The binder covers a patch of strands and neighbouring loops on a phage portal protein from Desulfosporosinus sp. BRH_c37, where aromatic and aliphatic side chains lie among several basic ones.

Target sequence, possibly one domain of the protein: MSIDTISIDLSTIWYILEEGLDERESVPMRIAIEAEVESFLSEVFSILNKFPKGLYIPRRTNSEDKTLNFQIKTGLNHHLIREELLSLTISNYSYTDRDRDLKRKGELWLFGKLLNPPLIDEITEVYIKLKIQQGRVICLLSFHPSEYDVRYPYAGD

Starting binder, a 66-residue minibinder: SKYEERYKGLSQEELREEFLRYLEENRGRLTEDEYIFFLIIIEEFKDEPIDIFELFEIGDEFIAEN

A model of the two together, with the target as the first chain:
């Protein structure tokens, strides 16, 4: 199969993927300013509202799939998770990280959110990791109980 | 799933090629946004094993909805 037979902007996708921030590999995390977090969330909401098929939850085959395990335990489905993402605010923001896989580009955006009955049976702090690709797809890389304390730089009073 | 049986024994790279062929064969039954969605996912996860059989299932769901 030839990539050239695909009618979309595959060349644009390829071009974007080749540009990296190699100099920043040794400093993986930062606290984005509130305006950046608001801009990121606005983009998340825009994608979710504009594209009914804008959310992808990857299924892992070579490691534990904590998000799938959490979905099985709680009954959370794709639609319910999408609704939780639409409810995120800057007070849920934790930090921004570089993708630690050296072959991938872009930033990972980390949030925490307390989920309550009746959505789930027990009050649970959920660790949420998001990545936006090409302004089109939201990759939900993590949606499972937090294993460490989640810091919330903008959870004010 | 039927895709697990049909493509039993294929590597991740071979499965990705079969999925791209599936997308081309069904191009007329997918919206442009759905088609772009899959291409972005395949590129993002080209070096990480993901459940490609699930991508086939999602594709079938998209086609059924159109």
């Amino acid at each position: 199969m030839s990539i050239d037979t695909i009618s979309i902007d595959l060349s644009t996708i390829w071009y974007i993927l080749e540009e990296g921030l190699d100099e920043r590999e040794s400093v993986p995390m930062r606290i984005a300013i509130e305006a950046e977090v608001e801009s990121f969330l606005s983009e998340v909401f825009s994608i979710l509202n504009k594209f009914p098929k804008g959310l992808y939850i990857p299924r892992r085959t070579n490691s534990e799939d904590k998000t799938l395990n959490f979905q099985i335990k709680t009954g959370l489905n794709h639609h319910l998770i999408r609704e939780e993402l639409l409810s995120l605010t800057i007070s849920n923001y934790s930090y921004t990280d570089r993708d630690r896989d050296l072959k991938r580009k872009g930033e990972l955006w980390l949030f925490g959110k307390l989920l309550n009955p009746p959505l789930i049976d027990e009050i649970t702090e959920v660790y949420i990791k998001l990545k936006i690709q090409q302004g089109r797809v939201i990759c939900l890389l993590s949606f499972h109980p937090s294993e460490y304390d989640v810091r919330y730089p903008y959870a004010g009073d | 799933s039927k895709y697990e049986e049909r493509y039993k024994g294929l590597s991740q790279e071979e499965l990705r090629e079969e999925f791209l062929r599936y997308l081309e064969e069904n191009r007329g039954r997918l919206t442009e946004d759905e088609y772009i969605f899959f291409l972005i996912i395949i590129e993002e996860f080209k070096d990480e094993p993901i459940d490609i059989f699930e991508l086939f299932e999602i594709g079938d769901e998209f086609i059924a909805e159109n």

Binder helix 3 lies across target F51, K53, Y56 and the strand region from Q133 to L141. The following loop runs beside target P58 to N62, and helix 4 reaches target R59, Y56 and K53. All structures and outcomes here come from computational prediction, not measurement. Every edit is to the binder, and each variant is built on and compared with the running best, initially the starting design.

With K46P+P49W in place, predicted binding is far weaker than for the running best. Both positions lie in the binder's loop, where K46 makes no persistent contact and P49 rests on target N62. The variant has no reliable modelled pose. Moving a proline may distort the loop, or tryptophan may be too bulky, but the edits cannot be separated.

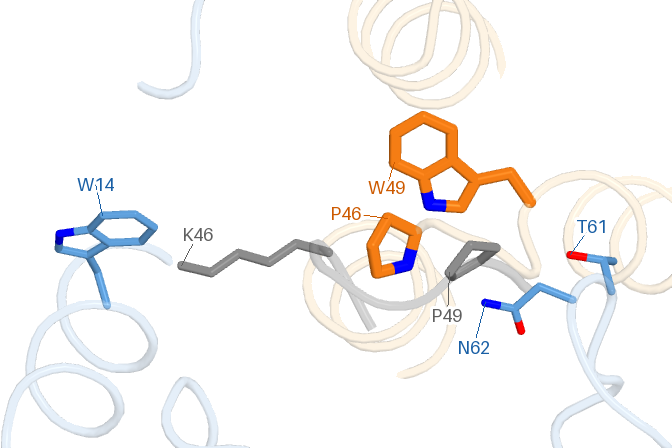
K46P+P49W overlaid on the earlier pose near target W14, T61 and N62, with old side chains gray, new ones orange and target residues blue. In every panel, a dashed line is a polar contact in that particular model; the text follows the consensus of the predictions, so the two can differ.

Swapping in E34D+I50K is expected to leave a much weaker binder. Beforehand, E34 in helix 3 only grazes target K53, and loop residue I50 brushes target Y56, P58, R59 and T61. No dependable pose emerges. A lysine near the target's arginines could be repelled, although the shortened acid may also contribute.

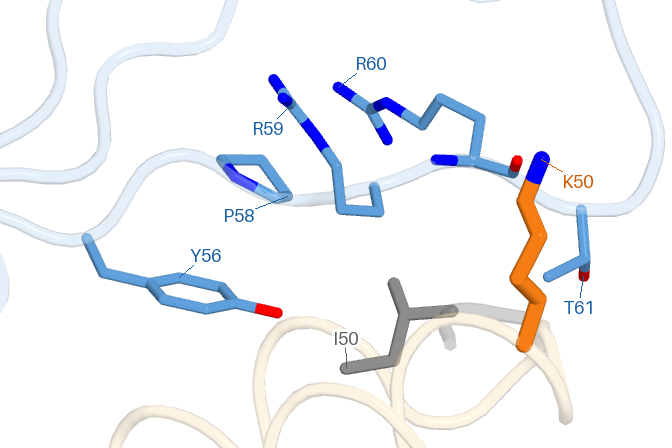
I50K overlaid on the earlier pose, with target Y56, P58, R59, R60 and T61.

Once I50L is made, the binder is predicted to grip more loosely than the running best. Leucine packs against target P58 and binder D51 gains contact with target T61, while binder E44 stops packing on target K131. These mixed changes do not clearly explain the loss; isoleucine's branching may better support the loop.

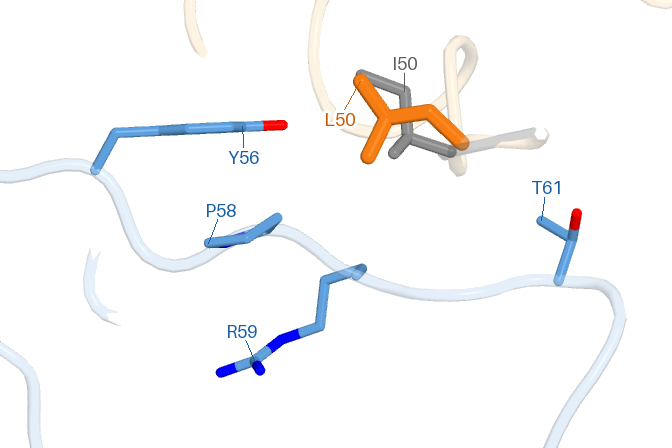
I50L with target Y56, P58, R59 and T61.

If F37D is introduced, the computed verdict is impaired binding. In helix 3, F37 packs against target K53, Y56 and V137. Aspartate keeps only the V137 contact and adds a salt bridge to target R136. The new charge pair apparently cannot repay the loss of nonpolar packing.

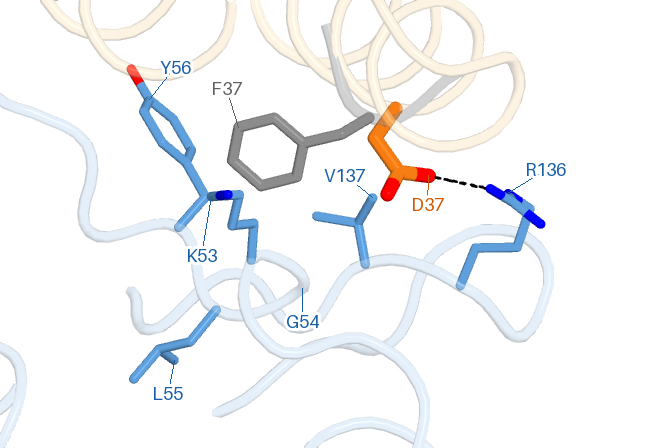
F37D with target K53, Y56, R136 and V137.

For the K46L variant, the modelled interface binds worse. Neither side chain holds a lasting target contact from this loop position, and binder E43 even gains a hydrogen bond to target Q134. The contacts leave the decline unexplained.

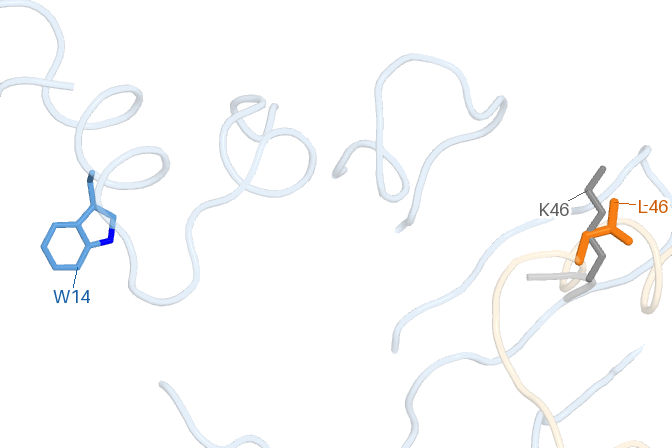
K46L with target W14.

Should F37I be made, recognition of the target is predicted to improve. Isoleucine gives up the ring's contacts with target K53 and Y56, keeps V137 and reaches G54, while binder E34 forms a salt bridge with target K53. Unlike aspartate, it stays nonpolar, and its compact shape may let helix 3 seat more snugly. F37I is carried forward.

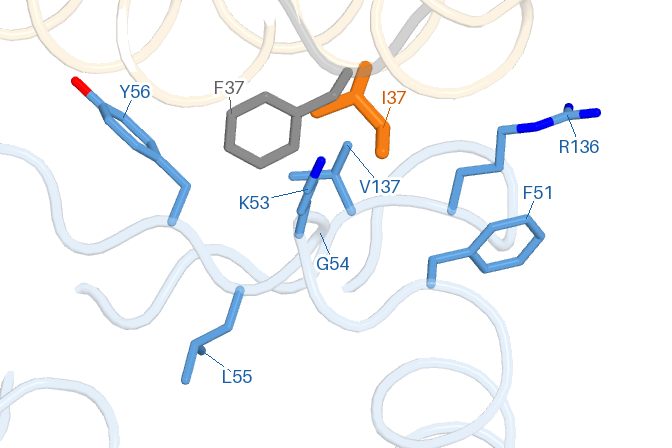
F37I with target F51, K53, G54, Y56 and V137.

With E44W in place, computed binding is much weaker than for the running best. E44, in helix 3, forms a salt bridge with target K131 and a hydrogen bond with Q133, despite lying near the target's acidic D99. Tryptophan trades those bonds for packing on target R104, K131 and Q133. Binder E34 also stops packing on target K53, and binder F45 on target L141, suggesting that the large ring fits this polar spot poorly and disturbs the helix's seating.

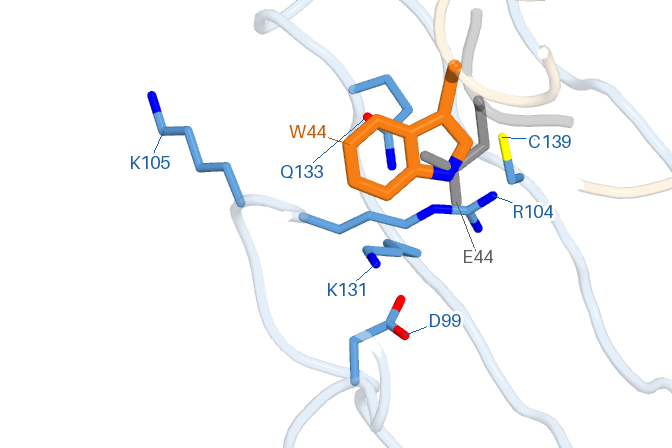
E44W with target D99, R104, K131 and Q133.

Swapping in E44K+I50M gives a far weaker predicted binder, with no trustworthy pose. Lysine puts a positive charge where glutamate paired with target K131, which is plausibly repulsive. However, methionine also replaces a loop isoleucine that proved sensitive even to leucine, so either edit could be responsible.

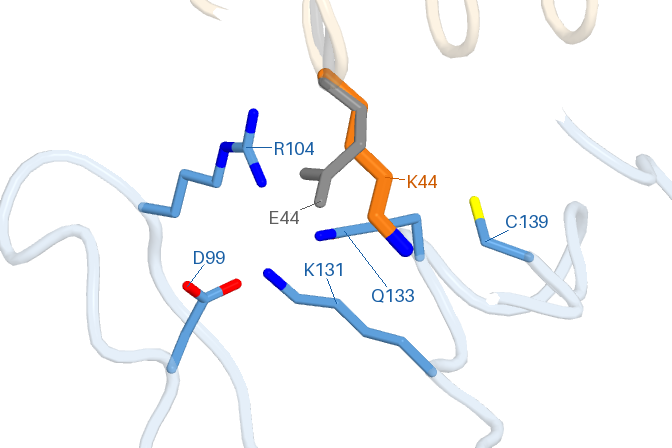
E44K overlaid on the earlier pose, with target D99, R104, K131 and Q133.

Once I36L is made, the modelled grip is about as tight as that of the running best. Both isomers pack against target R136 from helix 3, so the branching seems unimportant here. I36 is retained.

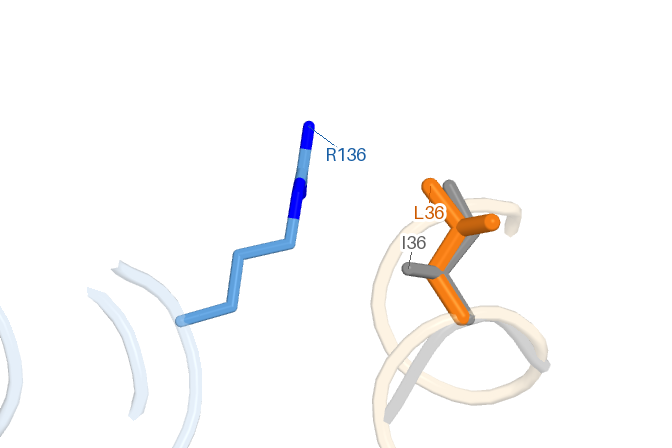
I36L with target R136.

If E48N+E65P is introduced, the prediction is severely impaired binding. In the running best, loop residue E48 forms salt bridges with target R60 and R104, and E65 at the end of helix 4 pairs with target K53. The variant cannot be placed with confidence. Losing both acids probably weakens attraction to this basic surface, and proline may fray the helix; their separate effects are unknown.

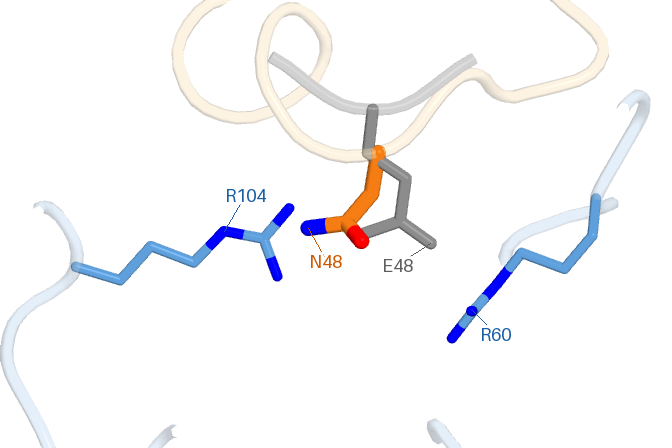
E48N overlaid on the earlier pose, with target R60 and R104.

For the I41Y variant, the interface is predicted to bind far worse. I41, in helix 3, packs against target Y56, and with tyrosine there is no credible pose. The larger, hydroxyl-bearing ring may not fit the space that isoleucine fills.

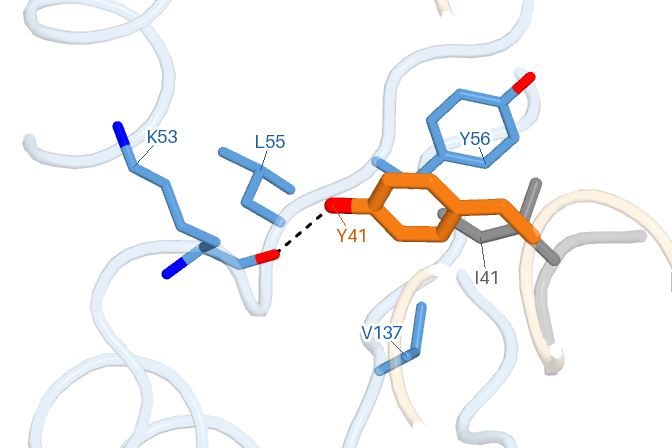
I41Y with target K53, L55, Y56 and V137.

Should E48D be made, computed recognition stays essentially unaltered. The shorter acid keeps the salt bridge to target R104 but loses R60, while the backbone of binder P49 gains hydrogen bonds to target T61. These changes may offset each other. E48 is retained.

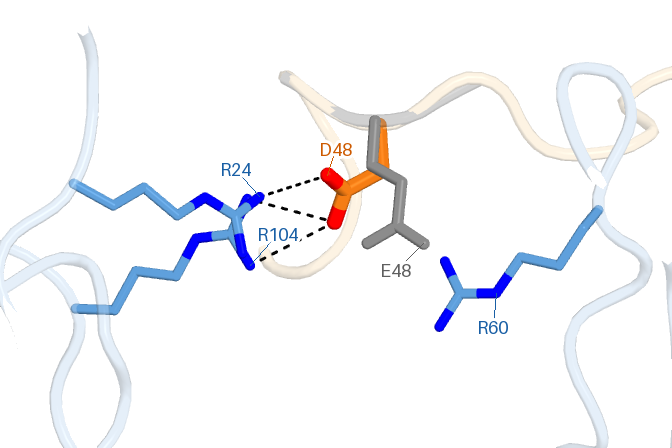
E48D with target R24, R60 and R104.

With D33I+F45V in place, expected binding falls far below that of the running best. Both edits lie in helix 3, where D33 packs on target F51 and pairs with R136, and F45 covers target Y56, P58, C139 and L141. The modelled pose is unreliable. Isoleucine cannot form the salt bridge and valine may underfill the nonpolar patch, but neither edit is tested alone.

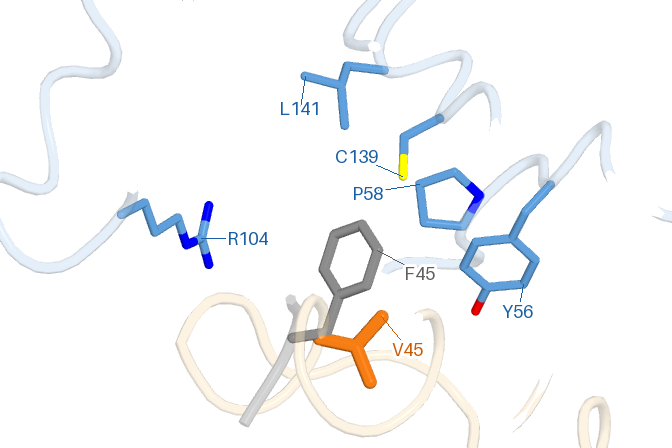
F45V overlaid on the earlier pose, with target Y56, P58, C139 and L141.

Swapping in I40Q+I50Y is predicted to leave a much poorer binder. I40, in helix 3, lies against target Q133, Q134, R136 and V137, whereas I50 touches the target's loop only lightly. No convincing pose remains. A polar amide at 40 and a bulky ring at 50 are both plausible causes.

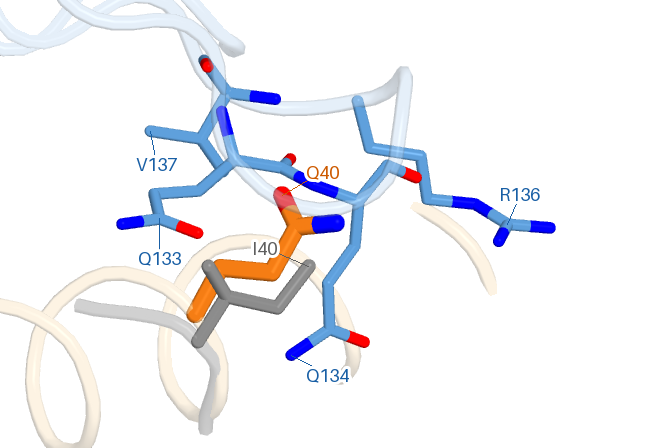
I40Q overlaid on the earlier pose, with target Q133, Q134, R136 and V137.

Once I36Q is made, the binder is expected to hold the target about as tightly as the running best. Glutamine still packs on target R136, and binder I37 picks up target K53. Together with I36L, this suggests an edge position that accepts polar and nonpolar side chains alike. I36 again stays.

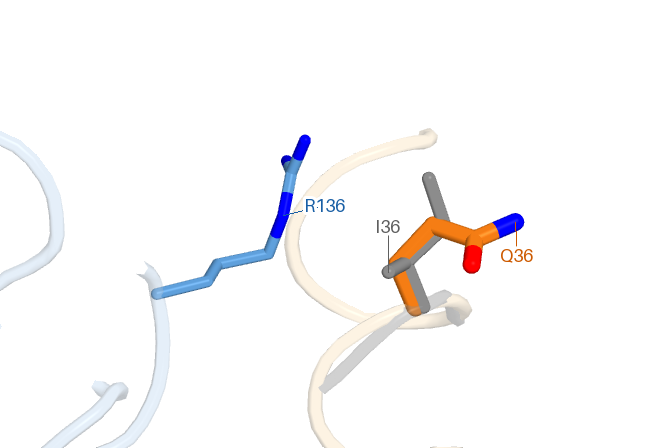
I36Q with target R136.

If I40E is introduced, the modelled verdict is a large impairment. Glutamate hydrogen-bonds to and packs on target Q134 but abandons Q133, R136 and V137, and the pose shifts. Binder D33 leaves target F51 and R136 for Q134, binder I36 also meets Q134, and binder E34 moves from target K53 to R136. Nonpolar packing at 40 therefore appears to hold helix 3 in register.

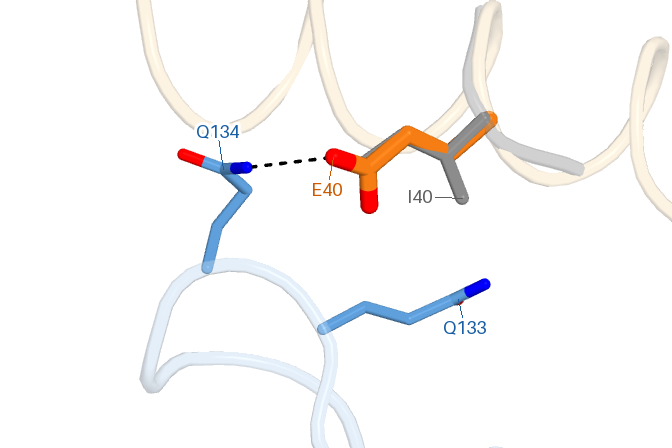
I40E with target Q133 and Q134, the earlier binder overlaid on the new pose.

For the F62W variant, the computed interface binds better. Tryptophan in helix 4 packs on target K53, as phenylalanine does, and binder I37 also gains contact with that lysine. Since the I37 contact brings no benefit in the I36Q variant, the likelier cause is the broader ring, which can cover more of the lysine's aliphatic chain. F62W joins F37I in the running best.

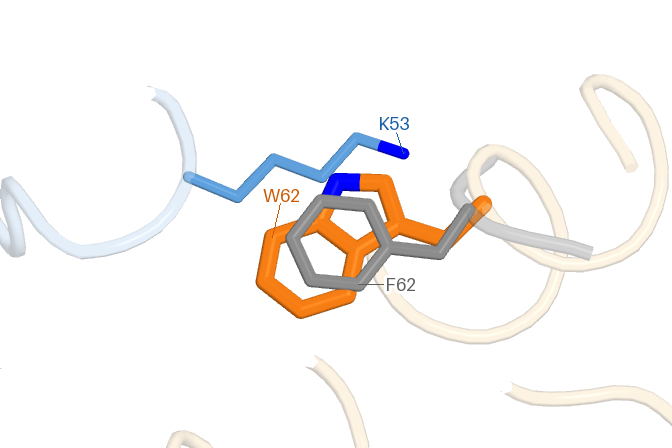
F62W with target K53.

Should F45M+E54D be made, predicted recognition improves. Methionine in helix 3 keeps target Y56, P58 and C139 but loses L141. In helix 4, D54 packs on target R59, which E54 only skims. Binder I41 gains target V137, and the backbone of binder P49 hydrogen-bonds with that of target T61. Binder E44 releases target K131 and moves its hydrogen bond from Q133 to Q134, so that salt bridge is dispensable here. A flexible methionine and a shorter acid may let the interface settle, though neither can be credited alone. Both edits are carried forward.

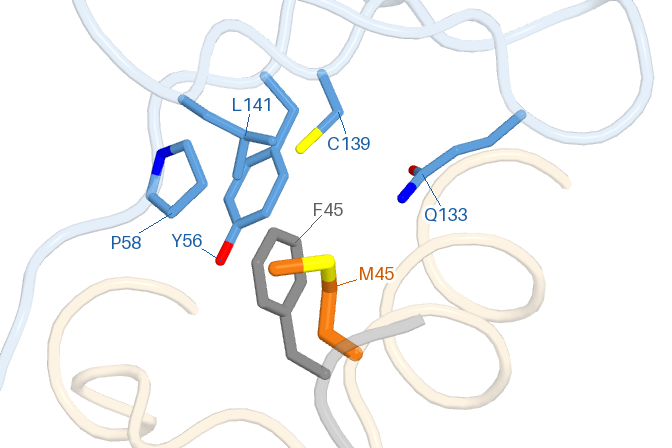
F45M with target Y56, P58, C139 and L141.

With I41F in place, predicted binding is far weaker than for the running best. Phenylalanine packs on target Y56 and V137 just as isoleucine does, and binder I37 gains target F51, so the contacts do not account for the drop. Taken with I41Y, the result points to ring size or shape, rather than the hydroxyl alone.

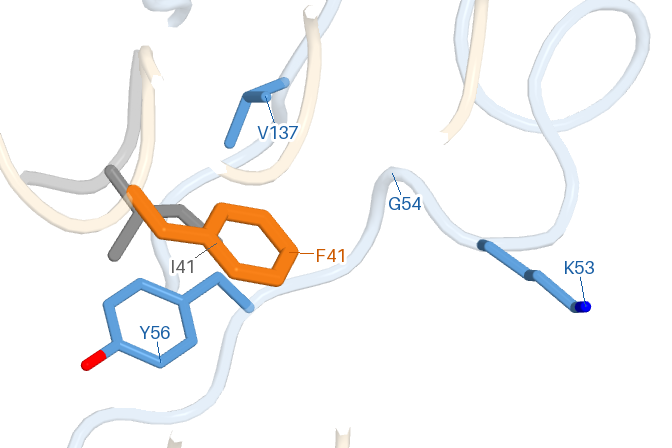
I41F with target K53, G54, Y56 and V137, the earlier binder overlaid on the new pose.

The best design overall carries F37I+F45M+E54D+F62W. It is predicted to bind far better than the starting design, and its interface is modelled with confidence.

Final binder: SKYEERYKGLSQEELREEFLRYLEENRGRLTEDEYIIFLIIIEEMKDEPIDIFDLFEIGDEWIAEN

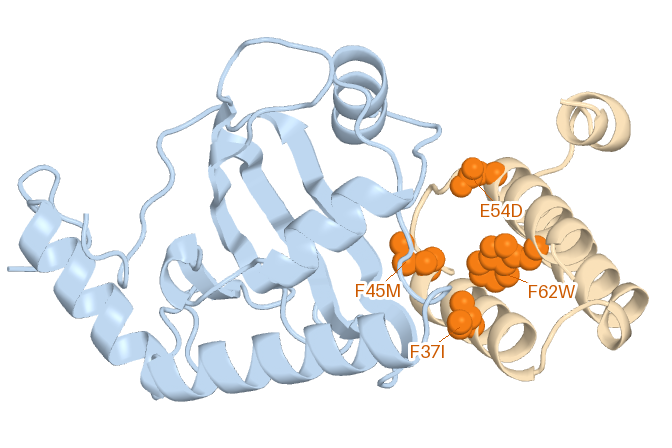
The final complex, with the target pale blue, the binder pale orange and side chains that differ from the start as orange spheres.

For this target, the predictions favor a nonpolar face on binder helix 3, with isoleucine at 37, 40 and 41 against the surface around target G54, Y56 and V137. Position 45 covers target Y56, P58 and C139, and methionine suits it in combination with D54, which lies against target R59. In helix 4, a broad aromatic ring at 62 is favored over target K53.

Around this core, the favored design places acids opposite basic residues: binder D33 at target R136, E34 and E65 at target K53, and E48 at target R60 and R104, although most of these are altered only in paired edits. Aspartate serves equally at 48, and position 36 accepts leucine or glutamine. Binder E44 is best kept beside target Q133 and Q134, and the loop is best left with K46, P49 and I50, its backbone bonding to target R59 and T61.

The predictions disfavor acids at 37 or 40, aromatic rings at 41, tryptophan at 44, and leucine at 46 or 50. At 37 and 40 in particular, a new salt bridge or hydrogen bond is not expected to make up for lost nonpolar packing.